The target is the cell division protein ZapA from the FCB group.

Target sequence: MAPDTFTSVQIYNQTYRLGSDQANSQSIKQAAAYLDKKIREAASVTGHRPLLDLAVLAAMEIAEEVLKERRKKETLLSEADRRISNFTRRLEDQAGDLPAGSDPPAPPTSRF

Starting binder sequence: SDPAKLILIALVILIILLITGKIDDDDFLEALEEFEEALEEADDDDDLADAADTMLQKIRKYSDVTINGNGEIEVRIKADDDDD

Predicted structure:
């Protein structure tokens, strides 16, 4: 009938219900827990930021780790490293901005 | 209604697929490149909504995603041999 097991996990204060066939259920739970850990580590380094920004940083770090172990470091690692550098620079730019409500924004004139 | 939340969902699924080995490394890198490009090009909510739709469509080959009435995101990871 229903083929799968659904498990509730939390990834940085968001609840996900993850389901798969029984063979994969445990590995999916472990992957979710690992992602949550990496997001919390990114938050501790960069301070409180929007969850998407933290998730992007964590995702890039996880990608580098996984691809390094699987690919043996040549082409794929070089590609991931460039992308991590680009995302990190963008996150630092966003980190320099004040939170909402700090300054009155200039009136937007680009309407379409 | 919240493009940034949808993008987050797609990213979470993509990382879970990578860690569990359900997505090939080259396909993951391609998806990640498109994700990075979509975020860099997105300057307003319309751009983010387009990026979210595209990413969710790519993820649907690997998973089914729904949001229930409690706001919980339900993700079903598909088996590798389920090909159209």
């Amino acid at each position: 009938m229903a083929p799968d097991t659904f498990t509730s996990v939390q990834i940085y204060n968001q609840t996900y219900r993850l389901g798969s066939d029984q063979a994969n259920s445990q590995s999916i739970k472990q992957a979710a827990a690992y992602l949550d850990k990496k997001i919390r580590e990114a938050a501790s380094v960069t301070g409180h930021r929007p969850l998407l920004d933290l998730a992007v940083l964590a995702a890039m770090e996880i990608a580098e780790e996984v691809l390094k172990e699987r690919r043996k470091k040549e082409t794929l690692l070089s590609e991931a490293d460039r992308r991590i550098s680009n995302f990190t620079r963008r996150l630092e730019d966003q980190a320099g901005d004040l939170p909402a409500g700090s300054d009155p924004p200039a009136p937007p004139t680009s309407r379409f | 209604s919240d493009p940034a939340k949808l993008i987050l969902i797609a990213l979470v699924i993509l990382i879970i697929l990578l860690i569990t080995g359900k997505i090939d490394d080259d396909d993951f890198l391609e998806a990640l490149e498109e994700f990075e490009e979509a975020l860099e090009e997105a300057d307003d909510d319309d751009d983010l909504a387009d990026a979210a739709d595209t990413m969710l469509q790519k993820i649907r080959k690997y998973s089914d995603v729904t949001i229930n009435g409690n706001g919980e995101i339900e993700v079903r990871i598909k088996a590798d041999d389920d090909d159209d």

All structures and binding effects described here are computed estimates, and only experiments could confirm them.

In simulations of the complex, the L8V variant is predicted to bind more favorably than the starting design. In the binder's first helix, L8 packs against target L51 alone, whereas V8 reaches L51, L52 and A55. The shorter side chain may seat better on this nonpolar patch, although binder L11 loses contact with target A59. This variant becomes the current lead.

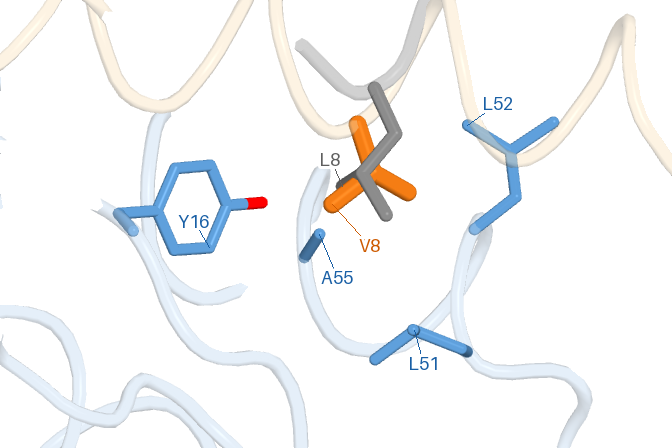
L8V near target Y16, L51, L52 and A55, with the old side chain in gray, the new one in orange and target residues in blue. Dashes in these pictures mark polar contacts in a single prediction; the description keeps to bonds found in a majority of the models.

Predicted affinity after L39R stands about level with that of the current lead. In the binder's second helix, L39 only grazes target L52 and V56. R39 packs on V56, while binder V8 loses target A55. The position seems peripheral enough to accept a charge, but the mutation is not kept.

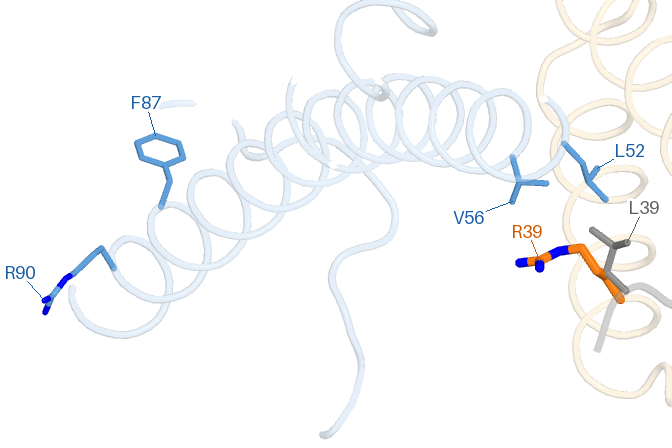
L39R with target L52, V56, F87 and R90.

As for L32K, the binder ends up binding worse in the model. Both side chains at this second-helix position pack on target M60, but lysine brings a charge to a nonpolar contact, which probably costs binding. Binder D25 also comes close to the like-charged target E74, and binder V8 loses target A55. L32 stays.

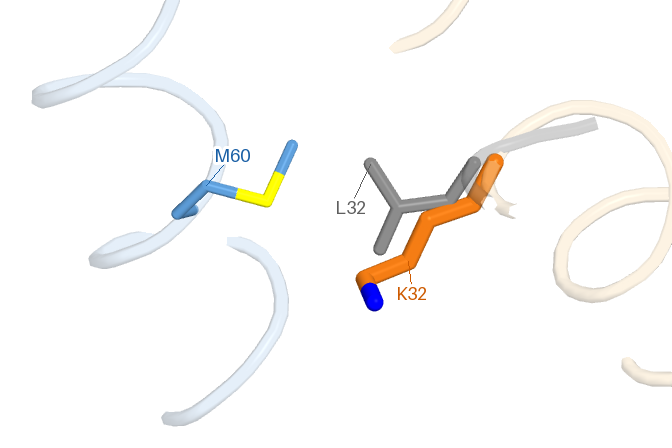
L32K beside target M60.

In simulations, the K22S+L39E variant is predicted to bind about as favorably as the current lead. Binder K22, in the loop after the first helix, only brushes target N24, and L39 is similarly marginal. Neither replacement holds a steady target contact, so little appears to be at stake at either site. The lead is unchanged.

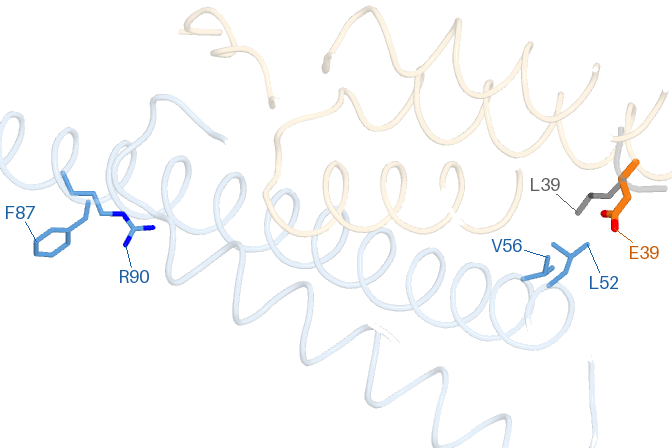
L39E with target L52, V56, F87 and R90.

Computed affinity after D25E+E40R stands above that of the current lead. In the second helix, D25 packs on target L67 and forms a salt bridge with target R70, whereas E25 packs on target V66 without that bridge. Position 40, in the same helix, has no steady target contact before or after. Binder I9, L18 and T20 also lose packing, so the contacts do not explain the gain, and neither mutation can be credited alone. Both are carried forward.

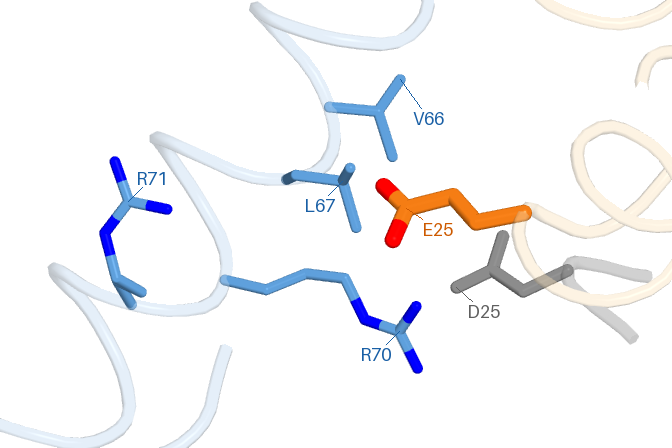
D25E with target V66, L67, R70 and R71.

With I9Q, the binder is predicted to bind far worse. This first-helix position touches target Y16 only lightly as either residue, so the contacts do not account for the drop. One possibility is that polar glutamine disturbs nonpolar packing that holds the helix in place. I9 is retained.

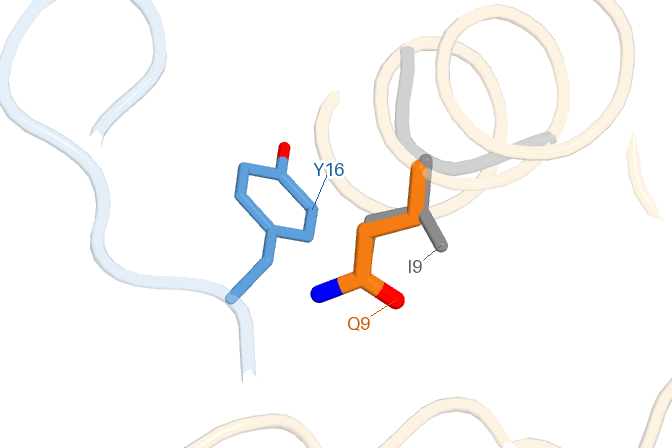
I9Q near target Y16, with the old binder laid onto the new pose.

From simulations, the L17K+E25V variant is expected to bind more favorably than the current lead. Position 17, in the first helix, makes no steady target contact as either residue. V25 packs on target L67 where E25 met V66, and a nonpolar side chain plausibly suits this surface. The binder also shifts: its K5 gains target Y16, its V8 trades target L51 and L52 for I11 and Y16, and its L11 leaves target V56. The two mutations' effects cannot be separated, and this variant becomes the current lead.

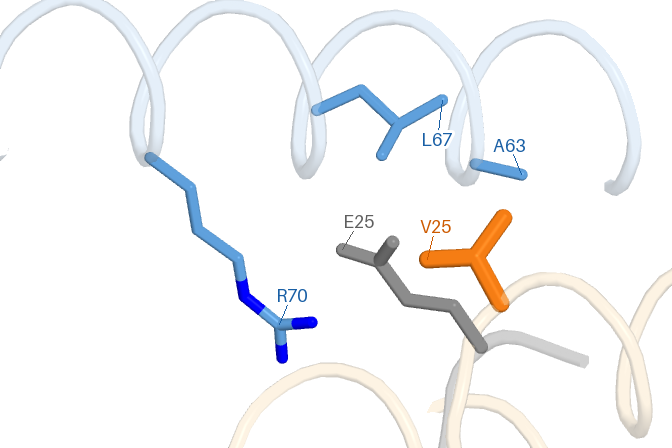
E25V with target A63, L67 and R70, the old binder laid onto the new pose.

Predicted affinity after I15V stands far below that of the current lead. In the first helix, I15 packs on target L35 and I62; V15 keeps L35 but exchanges I62 for A59. The pose shifts, returning binder V8 to target L51 and L52 and taking binder K5 off target Y16. Valine, one carbon smaller, probably underfills this hydrophobic site, and I15 stays.

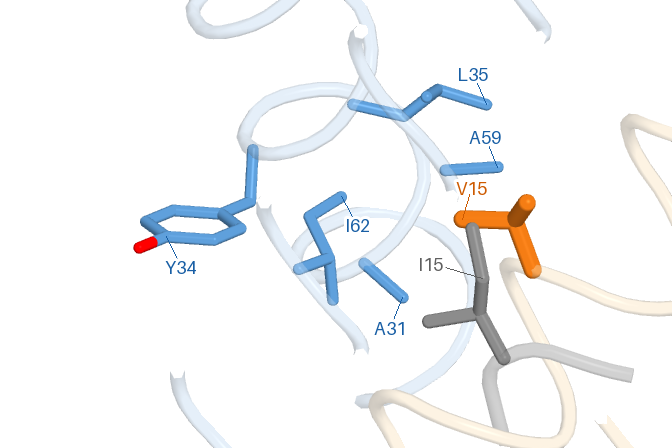
I15V among target A31, Y34, L35, A59 and I62.

As for I9V+I15V, the binder ends up binding far worse in the model. In the current lead, I9 packs on target Y16 and L18, but V9 scarcely reaches Y16. V15 again trades target I62 for A59, and binder V8 moves back to target L51 and L52. Since I15V alone causes a large predicted loss, the share of I9V is unknown. Neither is kept.

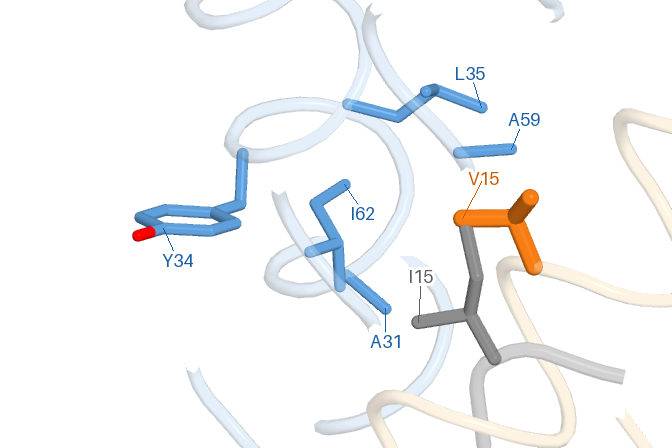
I15V, from the double mutant, among target A31, Y34, L35, A59 and I62.

In simulations, the E74T+R76W variant is predicted to bind less favorably than the current lead. Both positions lie in the binder's second strand, which pairs with a target strand. E74 packs on target P3 and F6, and T74 on F6 and R17. R76 has no steady target contact, while W76 reaches target M1, A2 and P3. These contacts with a probably flexible terminus may be worth little, and the binder shifts so that its K5 and V8 leave target Y16. The pair is dropped.

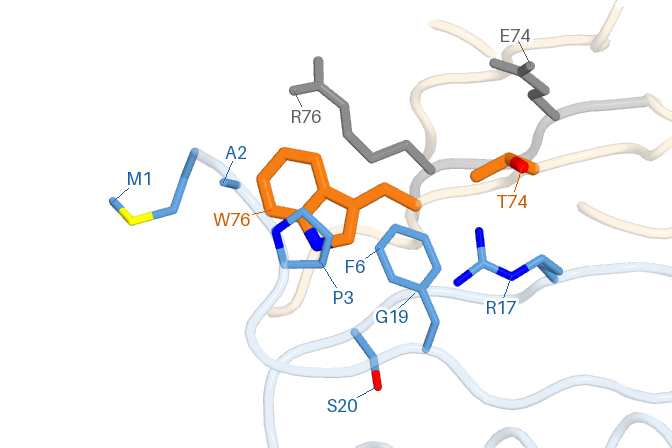
R76W and E74T with target M1, A2, P3, F6, R17, G19 and S20, the old binder laid onto the new pose.

Computed affinity after K5R+R76W stands below that of the current lead. K5, early in the first helix, packs on target Y16, but R5 finds no steady partner. W76 now lies against target F6, G19, S20 and D21. The pose shifts, and binder V8 loses target I11 and Y16 while binder I9 loses target L18. The tryptophan's contacts apparently do not compensate, and the lead is unchanged.

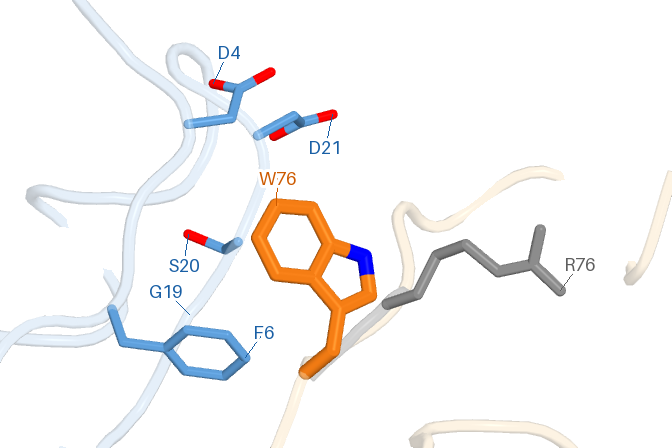
R76W with target D4, F6, G19, S20 and D21.

With E74T+V75A, the binder is expected to bind far worse. T74 again swaps target P3 for R17. Binder V75 packs on target I28 and forms a backbone hydrogen bond with target G19; A75 bonds to the backbones of both R17 and G19 but loses I28, and the pose shifts. This suggests that strand pairing needs side-chain packing behind it, though the alanine is not tested alone. Both mutations are discarded.

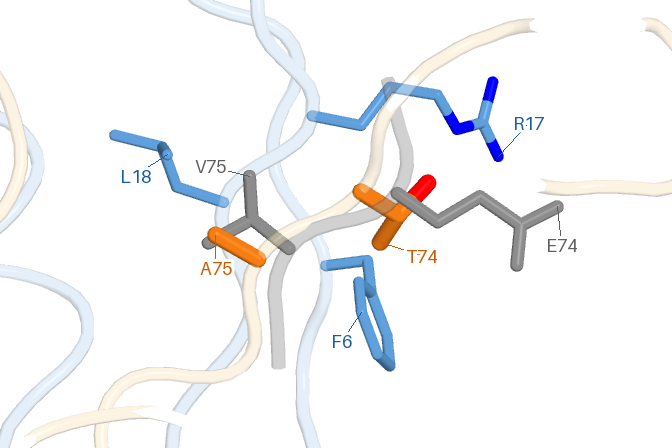
V75A and E74T with target F6, R17 and L18, the old binder laid onto the new pose.

From simulations, the V8R+E74D variant is expected to bind less favorably than the current lead. R8 gives up valine's packing on target I11 and Y16, instead hydrogen bonding to target Q14 and Y16 and packing on Q14 and L51. D74 loses target P3 but forms a salt bridge with target R17. In the shifted pose, binder I9 loses target L18 and binder V12 loses target A31 while gaining Y16 and L35. The new polar bonds may not repay placing arginine at a largely nonpolar site. Neither mutation is kept.

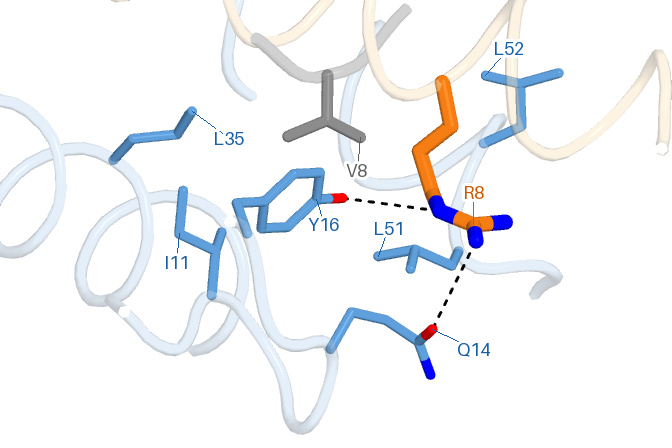
V8R with target I11, Q14, Y16, L35, L51 and L52.

Predicted affinity after L29Q+I77G stands far below that of the current lead. L29, in the second helix, packs on target A63, and I77, in the second strand, on target N24 and I28. The variant cannot be placed reliably on the target, so its contacts are unknown. Both mutations remove nonpolar packing, and glycine may also loosen the strand, but either could be responsible. L29 and I77 stay.

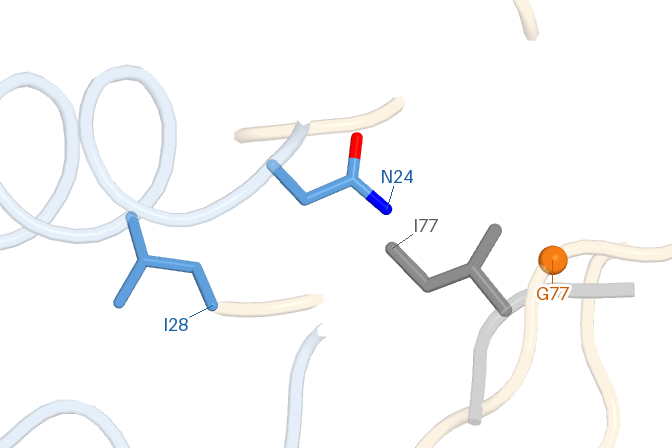
I77G with target N24 and I28.

As for I73V, the binder ends up binding far worse in the model. In the second strand, I73 packs on target L18 and makes backbone hydrogen bonds with target R17 and G19. V73 keeps no steady target contact. Binder V12 also loses target A31 and A32, and binder L18 loses its backbone hydrogen bond to target R70. Isoleucine's extra carbon seems to anchor the strand pairing, and I73 is retained.

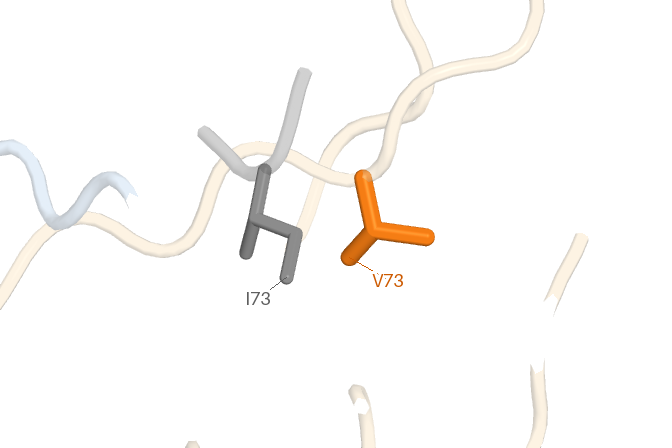
I73V with the old binder laid onto the new pose and no target residue close enough to be drawn.

In simulations, the I73V+E74T variant is predicted to bind far less favorably than the current lead. V73 again lacks the backbone bonds and merely skims target R17, while T74 hardly meets target F6. Binder F35 gains target L52, but binder V12 and E72 lose packing. The result resembles I73V alone, with no sign of rescue by threonine, and the pair is dropped.

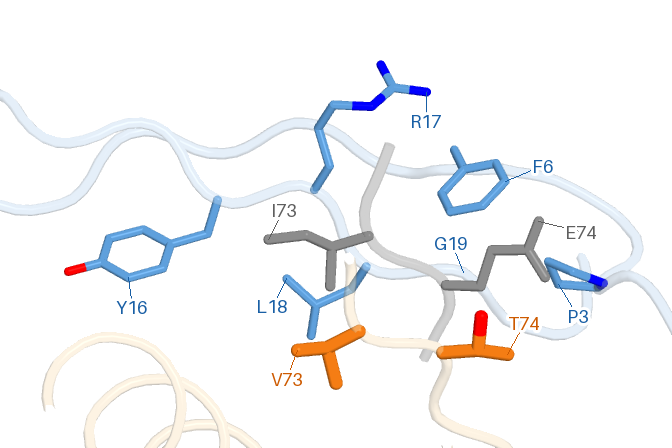
I73V and E74T with target P3, F6, Y16, R17, L18 and G19.

Computed affinity after I15L+V75L stands far below that of the current lead. L15 keeps target L35 and I62 and adds A59. L75 adds a backbone bond to target R17 but packs on target L18 instead of I28. The pose shifts, pulling binder K5 and V8 off target Y16. Local contacts do not readily explain so large a loss; leucine's different shape may fit poorly at either site. Neither mutation is kept.

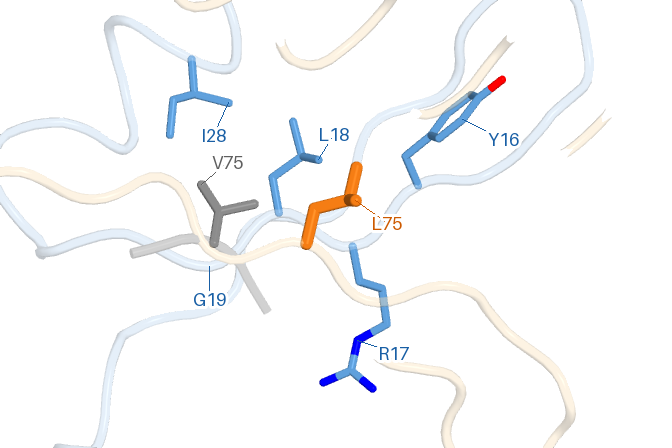
V75L with target Y16, R17, L18, G19 and I28.

With R76W alone, the binder is predicted to bind worse. Where arginine has no steady contact, tryptophan packs on target D4, F6, G19, S20 and D21. Once more, binder V8 moves from target I11 and Y16 to L51 and L52, and binder K5 loses Y16. The bulky ring may displace the binder, which would fit all three variants carrying it. R76 stays.

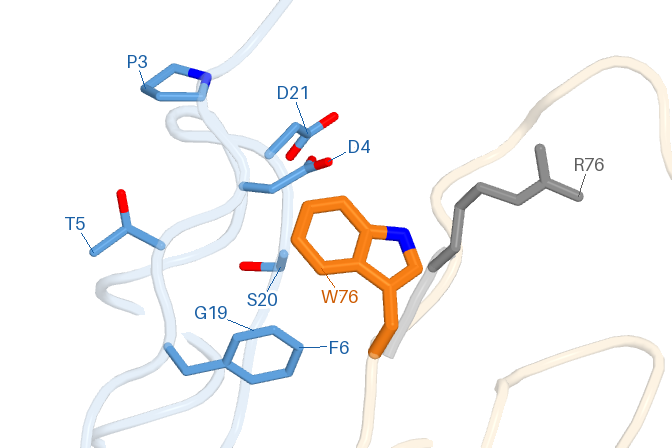
R76W with target P3, D4, T5, F6, G19, S20 and D21.

The best design overall is the L17K+E25V variant, which differs from the start by L8V+L17K+D25V+E40R. It is predicted to bind far better than the starting design, and its modelled interface is confident.

Final binder sequence: SDPAKLIVIALVILIIKLITGKIDVDDFLEALEEFEEALREADDDDDLADAADTMLQKIRKYSDVTINGNGEIEVRIKADDDDD

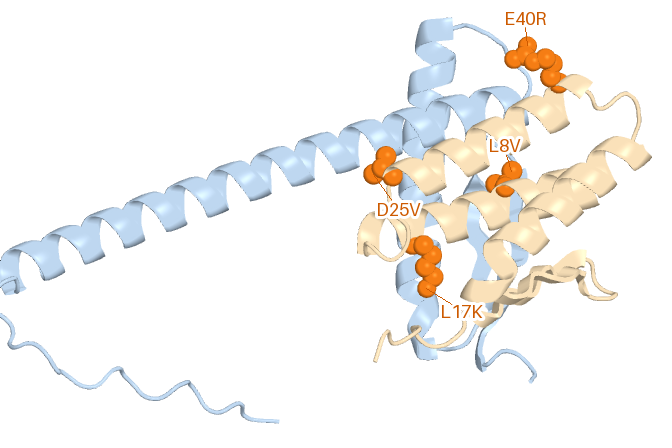
The final complex, with the target in pale blue, the binder in pale orange and side chains that differ from the start as orange spheres.

For ZapA, the predictions favor a largely nonpolar helical face beside a paired strand. In the binder's first helix, they favor compact valine at 8 against target I11 and Y16, isoleucine at 9 against Y16 and L18, and isoleucine at 15 against L35 and I62. In the second helix, they favor leucine at 32 against target A59 and M60, and the best design places nonpolar V25 and L29 against target L67 and A63. On the strand, they favor isoleucine at 73, which packs on target L18 while its backbone pairs with R17 and G19. Binder V75 and I77 cover target I28, and variants altering either fare far worse, though always alongside another mutation.

Binder positions 22 and 39 appear tolerant of polar side chains, and the starting salt bridge from position 25 to target R70 seems dispensable. The predictions disfavor shortening I15 or I73, glutamine at 9, lysine at 32 and tryptophan at 76. Added contacts or polar bonds do not by themselves improve predicted binding, particularly when the binder shifts and gives up existing nonpolar packing.